The target is a DUF59 domain-containing protein from an Eisenbacteria bacterium, or possibly one domain of it: MNENPNDATSNATSNAAAGATPAGEAAASNAPSQQELAIRGALETVMDPEINLSVIDLGLIREVNVTEGKTLVRMMLTTPFCPYAPQMIADVKQAATSVVPQETEVEIMPDAWSPDLMPDPGLLGYSF

The starting design is a helical minibinder of 64 residues: SEVEEMFERFMRFFARNPGKNFRDAFREFVREQGLSDEEARRLFRKFVFLHIAARRRLRRRLRR

Backbone model:
């Protein structure tokens, strides 16, 4: 009486366990996490009060990194020395912390903003 | 220019609708003007830039 449960089961189990490679692990660090996406969703409510557009609409949020115990948000300002920057920073911290309840650090990038950094409205789900 | 004239027209529309944010006002303006999606995407970025530039000029005058 021949039995073949080993052919199908053992091959699938062995290959899954041995499939990890160094290149595959790097790809996970480049993809947005569900937590990053949730933070960006909350940031859609954080407005630049001078422009009356969200920090997401303006493409000001350049990086959202969620690590154990700390969230780092790197953002730009539309103009140097923006008088609203302290309020916008506080609002970004509050929104990110409301989604992932840990310390949020906001880093203001020195780079010059331009309209070309704004995301494609279609990618944001807009329909004009 | 025609873009700057359209921007000024949009800004008057936006000022009359204080309950709308910039994006929602622009969407309504696009519909009223009959703009294509491609035209609207180009104009949106240009209008944001022109709006920021106008706000910077106003702040410079008020700092005097």
């Amino acid at each position: 009486m021949n039995e073949n449960p080993n052919d199908a089961t053992s091959n699938a189990t062995s290959n899954a366990a041995a499939g990890a490679t160094p290149a595959g692990e790097a790809a996970a660090s480049n993809a947005p996490s569900q937590q990053e996406l949730a933070i960006r969703g909350a940031l859609e409510t954080v407005m630049d009060p001078e422009i009356n557009l969200s920090v997401i609409d303006l493409g000001l949020i350049r990086e959202v990194n969620v690590t154990e115990g700390k969230t780092l948000v790197r953002m730009m300002l539309t103009t140097p020395f923006c008088p609203y920057a302290p309020q916008m920073i506080a609002d970004v911290k509050q929104a990110a912390t409301s989604v992932v309840p840990q310390e949020t650090e906001v880093e203001i990038m020195p780079d010059a903003w331009s309209p070309d950094l704004m995301p494609d409205p279609g990618l944001l789900g807009y329909s004009f | 220019s025609e873009v700057e004239e359209m921007f000024e027209r949009f800004m008057r529309f936006f000022a009359r609708n204080p309950g709308k944010n910039f994006r929602d006002a622009f969407r309504e303006f696009v519909r009223e003007q009959g703009l294509s999606d491609e035209e609207a995407r180009r104009l949106f970025r240009k209008f944001v830039f022109l709006h920021i530039a106008a706000r910077r000029r106003l702040r410079r005058r008020l700092r005097r």

The site consists mostly of target loops. One carries E50, I51, N52 and L53, with helical D57 nearby, and another carries T78 to P83. The target's C-terminal stretch adds a largely nonpolar surface that includes W113, P115, M118, P121 and F128. The binder meets these with its second and third helices. All structures and changes in binding described here come from computation, not experiment.

## Step 1: H51Y

Binder H51, on helix 3, rests against target I51. With H51Y, the design outperforms the start in silico by a wide margin and becomes the working design. Tyrosine keeps the contact, while binder F22 and V48 shift from target L53 to I51. The larger ring probably helps enclose this branched, nonpolar side chain.

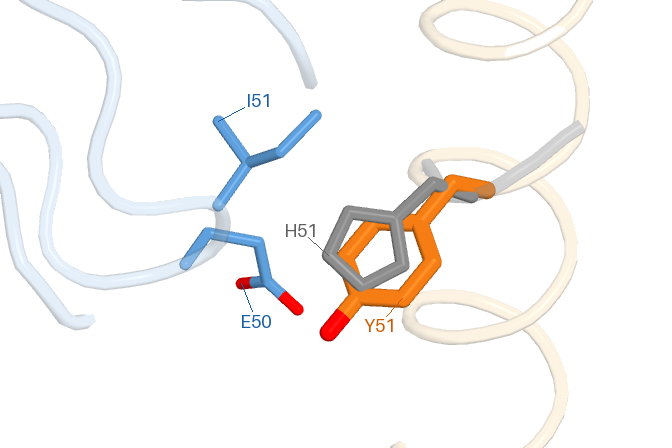
H51Y beside target E50 and I51, with the old side chain gray, the new one orange and target residues blue. The close-ups each come from a single predicted structure, whose polar contacts are dashed; a bond that most other predictions lack is treated as absent in the text.

## Step 2: F44V, R45S, V48I, R55H

On helix 3, F44 touches target L53, M118 and F128, and V48 touches target I51 and M118. Binder R45 hydrogen-bonds to the backbone of target M118 and P119, while R55 forms a salt bridge with target E50. Swapping all four gives a design that badly underperforms in silico and has no reliable placement. Lost aromatic bulk and lost arginine reach are both plausible causes.

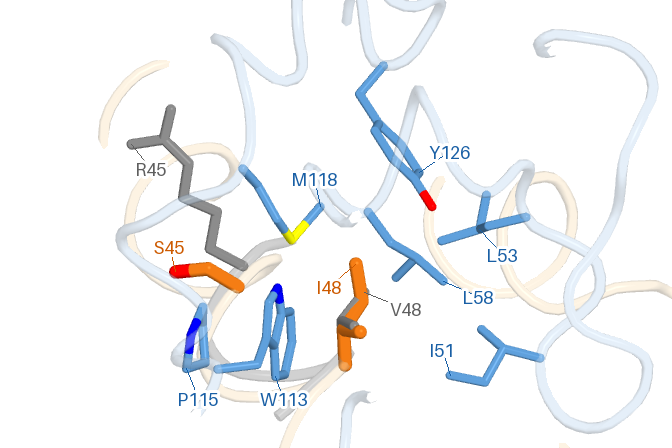
V48I and R45S, with target residues including I51, P115 and M118.

## Step 3: R59D

Near the end of helix 3, R59 pairs with target E50 and lies against P83. R59D underperforms the working design sharply in silico. The aspartate makes no lasting contact, and binder R55 also loses its bridge to target E50. A short acid probably cannot reach the target's proline and repels the glutamate that arginine attracted.

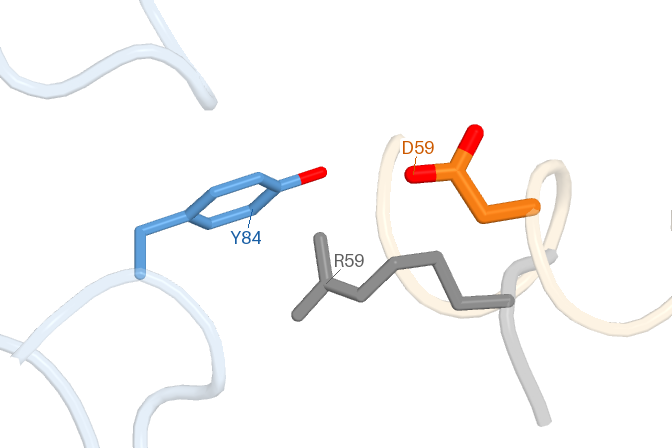
R59D near target Y84, with the old binder superposed on the new pose.

## Step 4: R41Y, F44N, R45Y, F49W

These helix 3 swaps face the target's C-terminal stretch, where binder R41 bridges to D120, F44 covers M118 and F128, and R45 and F49 touch P115. In silico, the variant underperforms heavily. No dependable pose emerges. Polar asparagine seems a poor substitute for phenylalanine on this greasy surface, though any of the swaps could contribute.

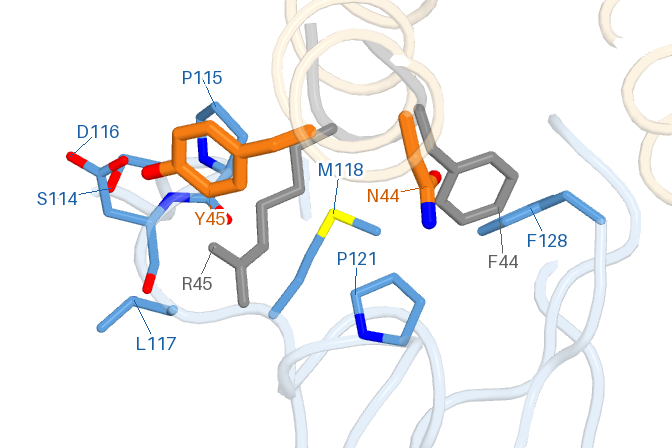
R45Y and F44N, superposed on the earlier pose, near target P115, M118 and F128.

## Step 5: N21T, F22Y, F26I, R45K

Binder loop residue N21 grazes target N52. On helix 2, F22 meets target I51 and F26 meets target F128, while R45 on helix 3 bonds to the target's backbone. The combination greatly underperforms in silico and cannot be placed with confidence. Lysine keeps the charge but lacks arginine's forked hydrogen-bonding group, one possible cause alongside the altered rings.

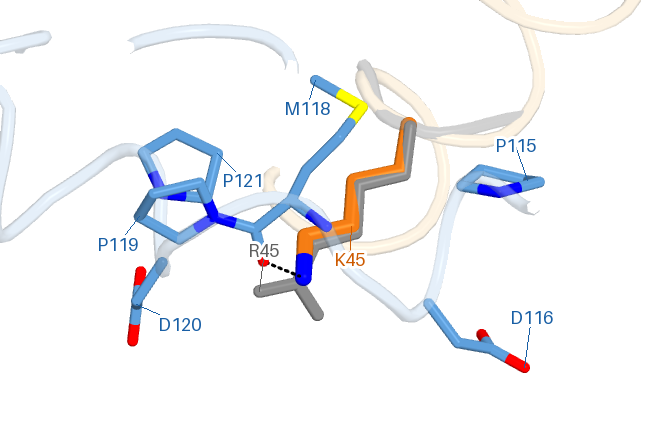
R45K beside target P115, M118 and P119.

## Step 6: F22L, R27H, R45E, R59Q

Binder F22 and R27 lean on target I51 and F128, respectively, R45 on target P115 and M118, and R59 pairs with target E50. Replacing them yields a design that underperforms by far in silico. Its position is unresolved. Removing three arginines and adding a glutamate probably suits this acidic target poorly.

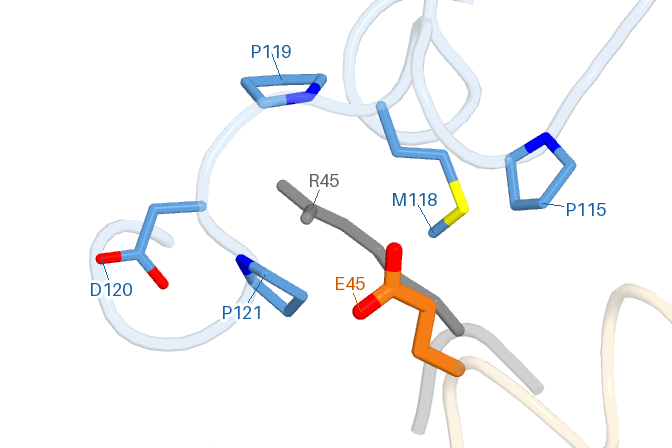
R45E near target M118, P119 and D120.

## Step 7: E38R, R41F, V48T, F49Y

All four sit on helix 3. Binder E38 has no regular partner, R41 bridges to target D120 and touches P121 and F128, V48 meets target I51 and M118, and F49 meets target P115. This set clearly outperforms the working design in silico, and all four swaps are carried forward.

Binder F41 gives up the salt bridge but spreads across target M118 through P121 and F128. Binder T48 and Y49 keep their predecessors' partners, R38 stays free, and R45 loses its bond to target P119. A flat ring on a proline-rich surface is an appealing explanation, but no swap is tested alone.

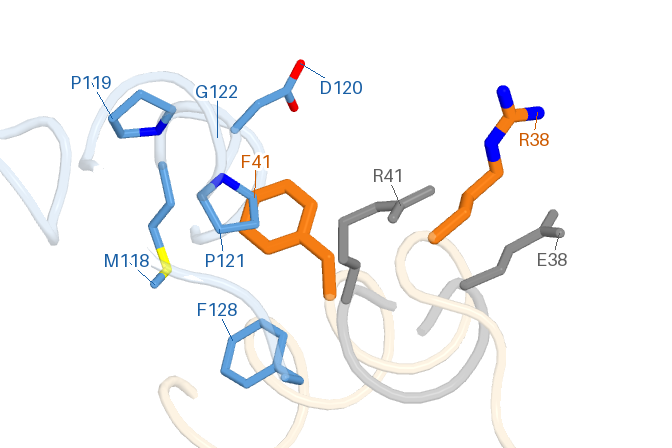
R41F and E38R, with target M118 through G122 and F128.

## Step 8: R45E, Y49I, I52R, R59D

Along helix 3, R45 now bonds to the backbone of target P115 and M118 and bridges to D120. Binder Y49 touches target P115, I52 sits against target T78 and W113, and R59 pairs with target E50. The swapped design underperforms severely in silico, without a trustworthy pose. It repeats the unfavorable R59D, and glutamate at 45 cannot donate arginine's side-chain hydrogen bonds.

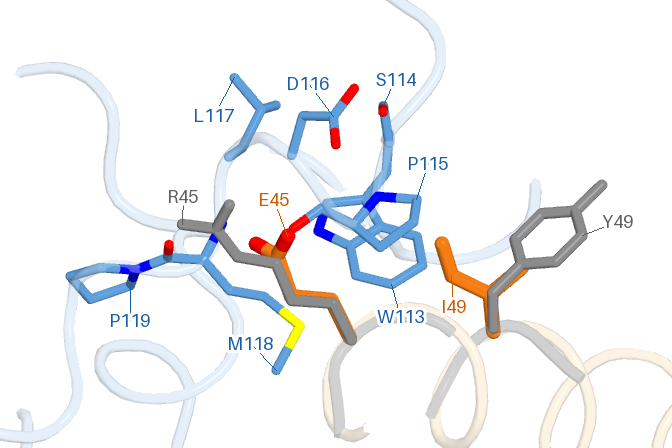
R45E and Y49I, superposed on the earlier pose, near target W113, P115 and M118.

## Step 9: N21M

In the loop before helix 2, N21 only brushes target N52. N21M plainly underperforms in silico. Methionine does settle against that target residue, but binder F41 trades target P119 and D120 for G122, and binder F44 picks up target Y126. This distant shift may outweigh the local gain, although the contacts leave the cause uncertain.

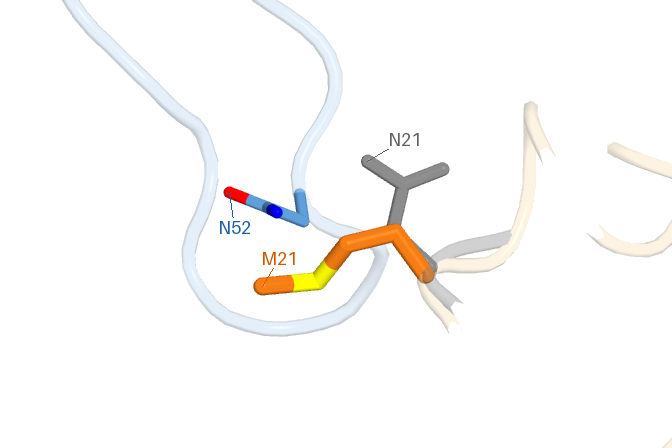
N21M beside target N52.

## Step 10: F22M, A40M, F41V, R45H

Binder F22 touches target I51, A40 abuts target F128, F41 spans target M118 through P121, and R45 holds the target's backbone. In silico, this variant underperforms by a large margin. No convincing complex forms. Valine and histidine probably reach less of the site, while methionine at 40 may crowd target F128.

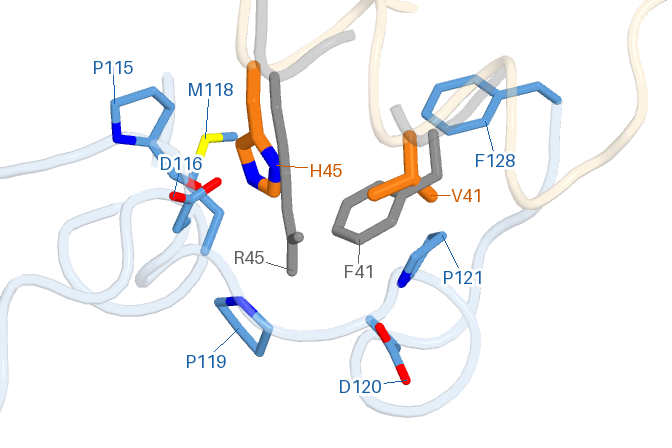
R45H and F41V, superposed on the earlier pose, near target M118, D120 and F128.

## Step 11: R16E, N21M, A53Q, R60L

Binder R16 on helix 1 and A53 and R60 on helix 3 make no consistent target contact, and N21 skims target N52. Together, the swaps distinctly outperform the working design in silico, and all are kept.

Binder M21 again lies against target N52, and R23 gains target F128, but the other new residues remain off the interface. Since N21M alone was unfavorable, the gain depends on one or more of its companions, in a way the contacts do not explain.

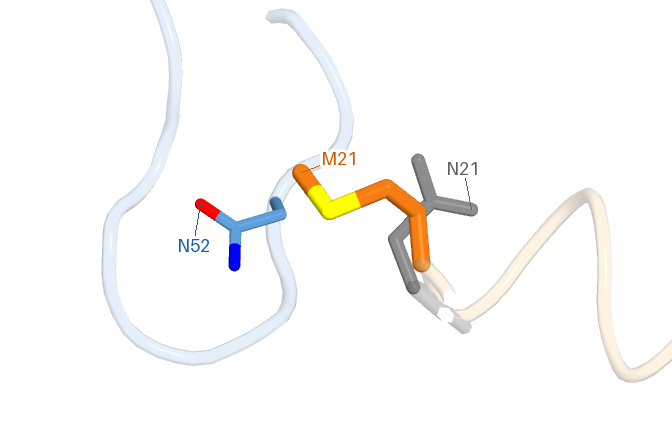
N21M next to target N52.

## Step 12: R38K, F41Y, R42Y, Y49W

On helix 3, R38 and R42 lack steady partners, F41 covers target P119 through P121 and F128, and Y49 touches target P115. The result strongly underperforms in silico. Although binder W49 reaches target W113, Y41 loses target P119 and D120, and binder R45 stops packing against target P115 and D116. The bulkier rings may disturb a close fit, which new hydrogen bonds from binder R45 and R59 apparently cannot offset.

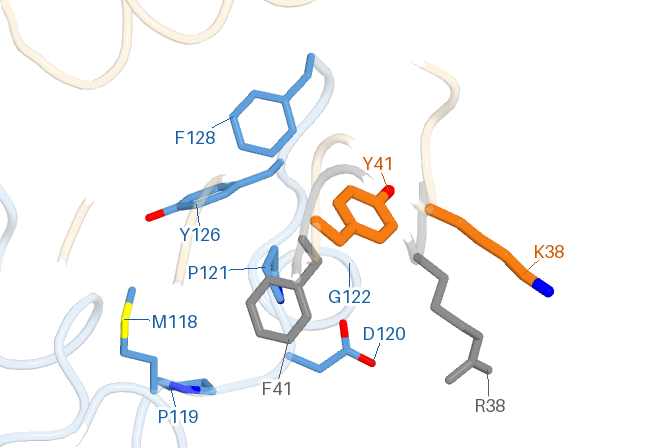
F41Y and R38K, with target P119, D120, P121 and F128.

## Step 13: M21T, R23E, F41M, I52L

Binder R23, on helix 2, bridges to target D57 and touches L53, Y126 and F128. Binder M21 meets target N52, F41 covers the patch around target P121, and I52 touches target I51, T78 and W113. Changing these makes the design underperform drastically in silico, leaving its pose uncertain. Charge reversal opposite target D57 is a likely contributor.

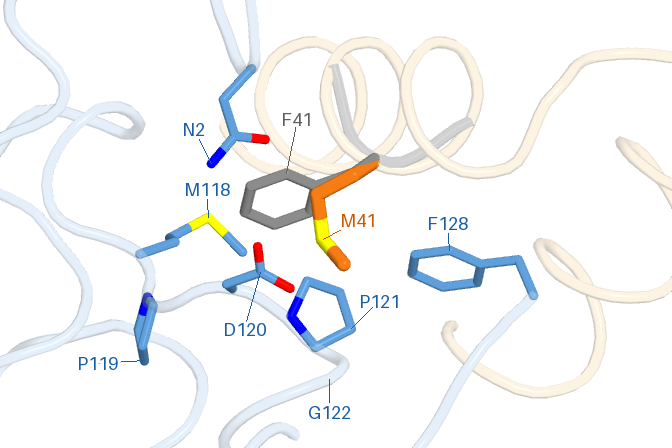
F41M, superposed on the earlier pose, near target P119, P121 and F128.

## Step 14: F26I

F26, on helix 2, rests on target F128. The lone swap F26I substantially underperforms in silico. Isoleucine makes no stable target contact. Binder R31 reaches target F128 instead, while binder R23 loses it and T48 loses target I51. The ring probably supplies reach and aromatic packing that a shorter, branched side chain cannot.

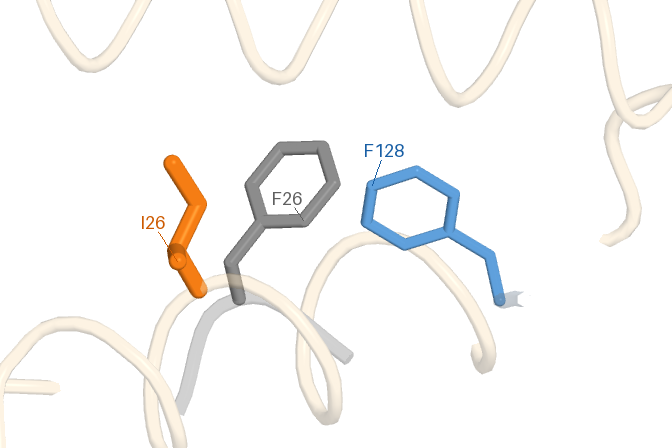
F26I and target F128.

## Step 15: F22M, R45F, I52A, R56H

Binder F22 touches target I51 and L53, R45 bonds to the target's backbone, I52 nestles by target T78 and W113, and R56 lies along target T79 and P80. This combination massively underperforms in silico. With no secure pose to inspect, lost hydrogen bonds at 45 and a cavity at 52 are only candidate explanations.

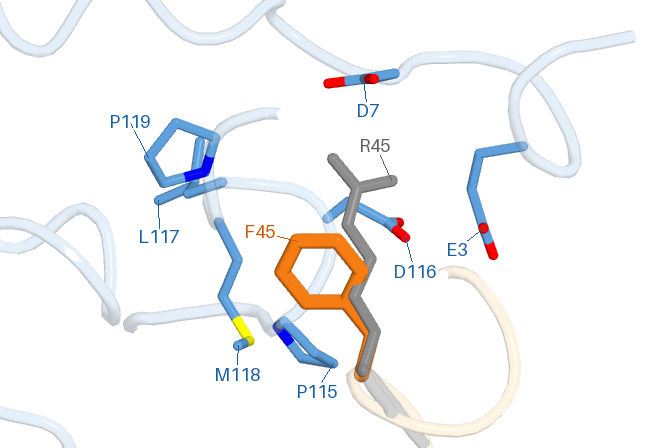
R45F, superposed on the earlier pose, near target P115, D116 and M118.

## Step 16: R23P, R38D, F44D, R59N

Binder R23 and R59 bridge to target D57 and E50, R38 is free, and F44 sits on target L53, M118 and F128. In silico, the new design underperforms steeply and finds no reliable orientation. Both bridging arginines are gone, proline may distort helix 2, and aspartate would be costly to bury at 44.

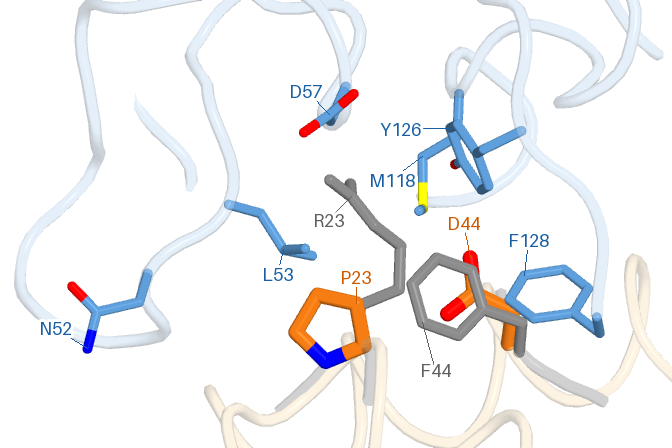
R23P and F44D, superposed on the earlier pose, near target L53, D57 and F128.

## Step 17: A40Q, T48P, I52L, R55A

Along helix 3, A40 meets target F128, T48 and I52 flank target I51, and R55 pairs with target E50. These swaps greatly underperform in silico. The binder adopts a different pose, with P48 on target W113, A55 on target L124, and Q40 and L52 disengaged. A mid-helix proline and the missing salt bridge could each unsettle the earlier arrangement.

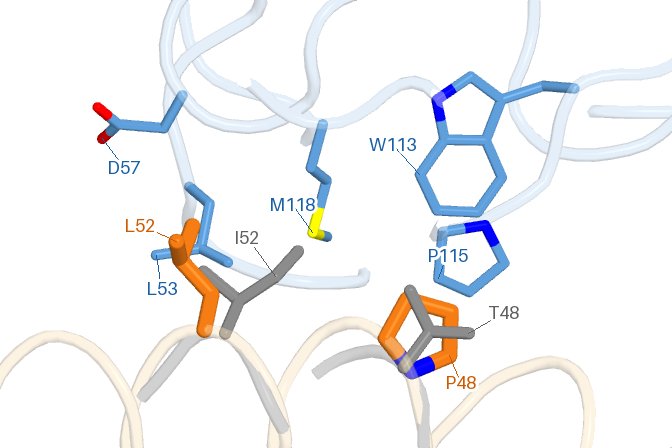
I52L and T48P near target L53, W113 and M118, with the old binder superposed on the new pose.

## Step 18: Y51R

Binder Y51, on helix 3, lies against target I51. Y51R underperforms the working design by a wide margin in silico. Arginine keeps that contact and adds a hydrogen bond to the same residue's backbone, yet binder F22 and T48 lose target I51, and binder R23 loses target L53. Tyrosine's broad ring seems to organize the neighboring packing better than either flexible arginine or smaller histidine.

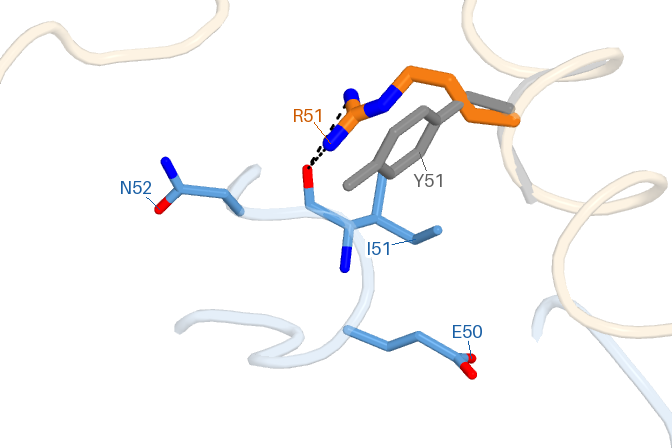
Y51R beside target E50, I51 and N52.

## The resulting design

The best design overall comes from step 11. It carries R16E, N21M, E38R, R41F, V48T, F49Y, H51Y, A53Q and R60L, far outperforms the start in silico, and has a confidently predicted interface.

Its sequence is: SEVEEMFERFMRFFAENPGKMFRDAFREFVREQGLSDREAFRLFRKFTYLYIQARRRLRLRLRR

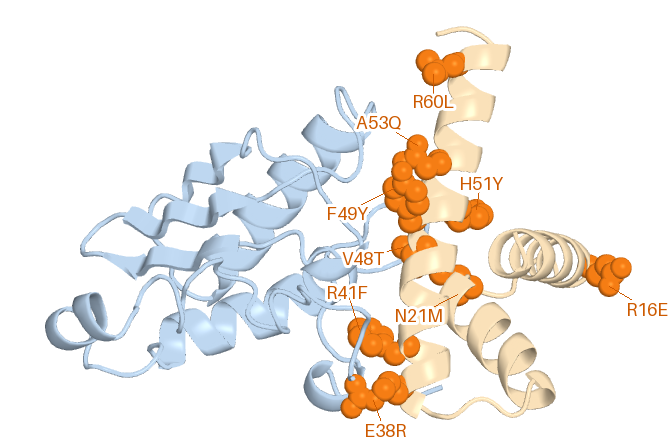
The final complex, with the target pale blue, the binder pale orange and side chains that differ from the start as orange spheres.

The predictions favor aromatic packing on the target's nonpolar residues, flanked by arginines facing its acids. Single swaps give the firmest evidence, supporting binder tyrosine 51 on target I51, phenylalanine 26 on target F128, and arginine over aspartate at 59, opposite target E50.

Other preferences rest on contacts and combined swaps. They include binder phenylalanines at 22, 41 and 44 over target I51, P121 and M118, respectively, and isoleucine at 52 by target W113. Binder arginines 23 and 55 complement target D57 and E50, and arginine 45 donates hydrogen bonds to the target's backbone.

The predictions disfavor acids at these arginine sites, smaller or charged replacements for the packing rings, and prolines within the helices, although most such swaps appear only in combination. An added contact is not enough by itself, since N21M alone and Y51R each make one while lowering predicted binding.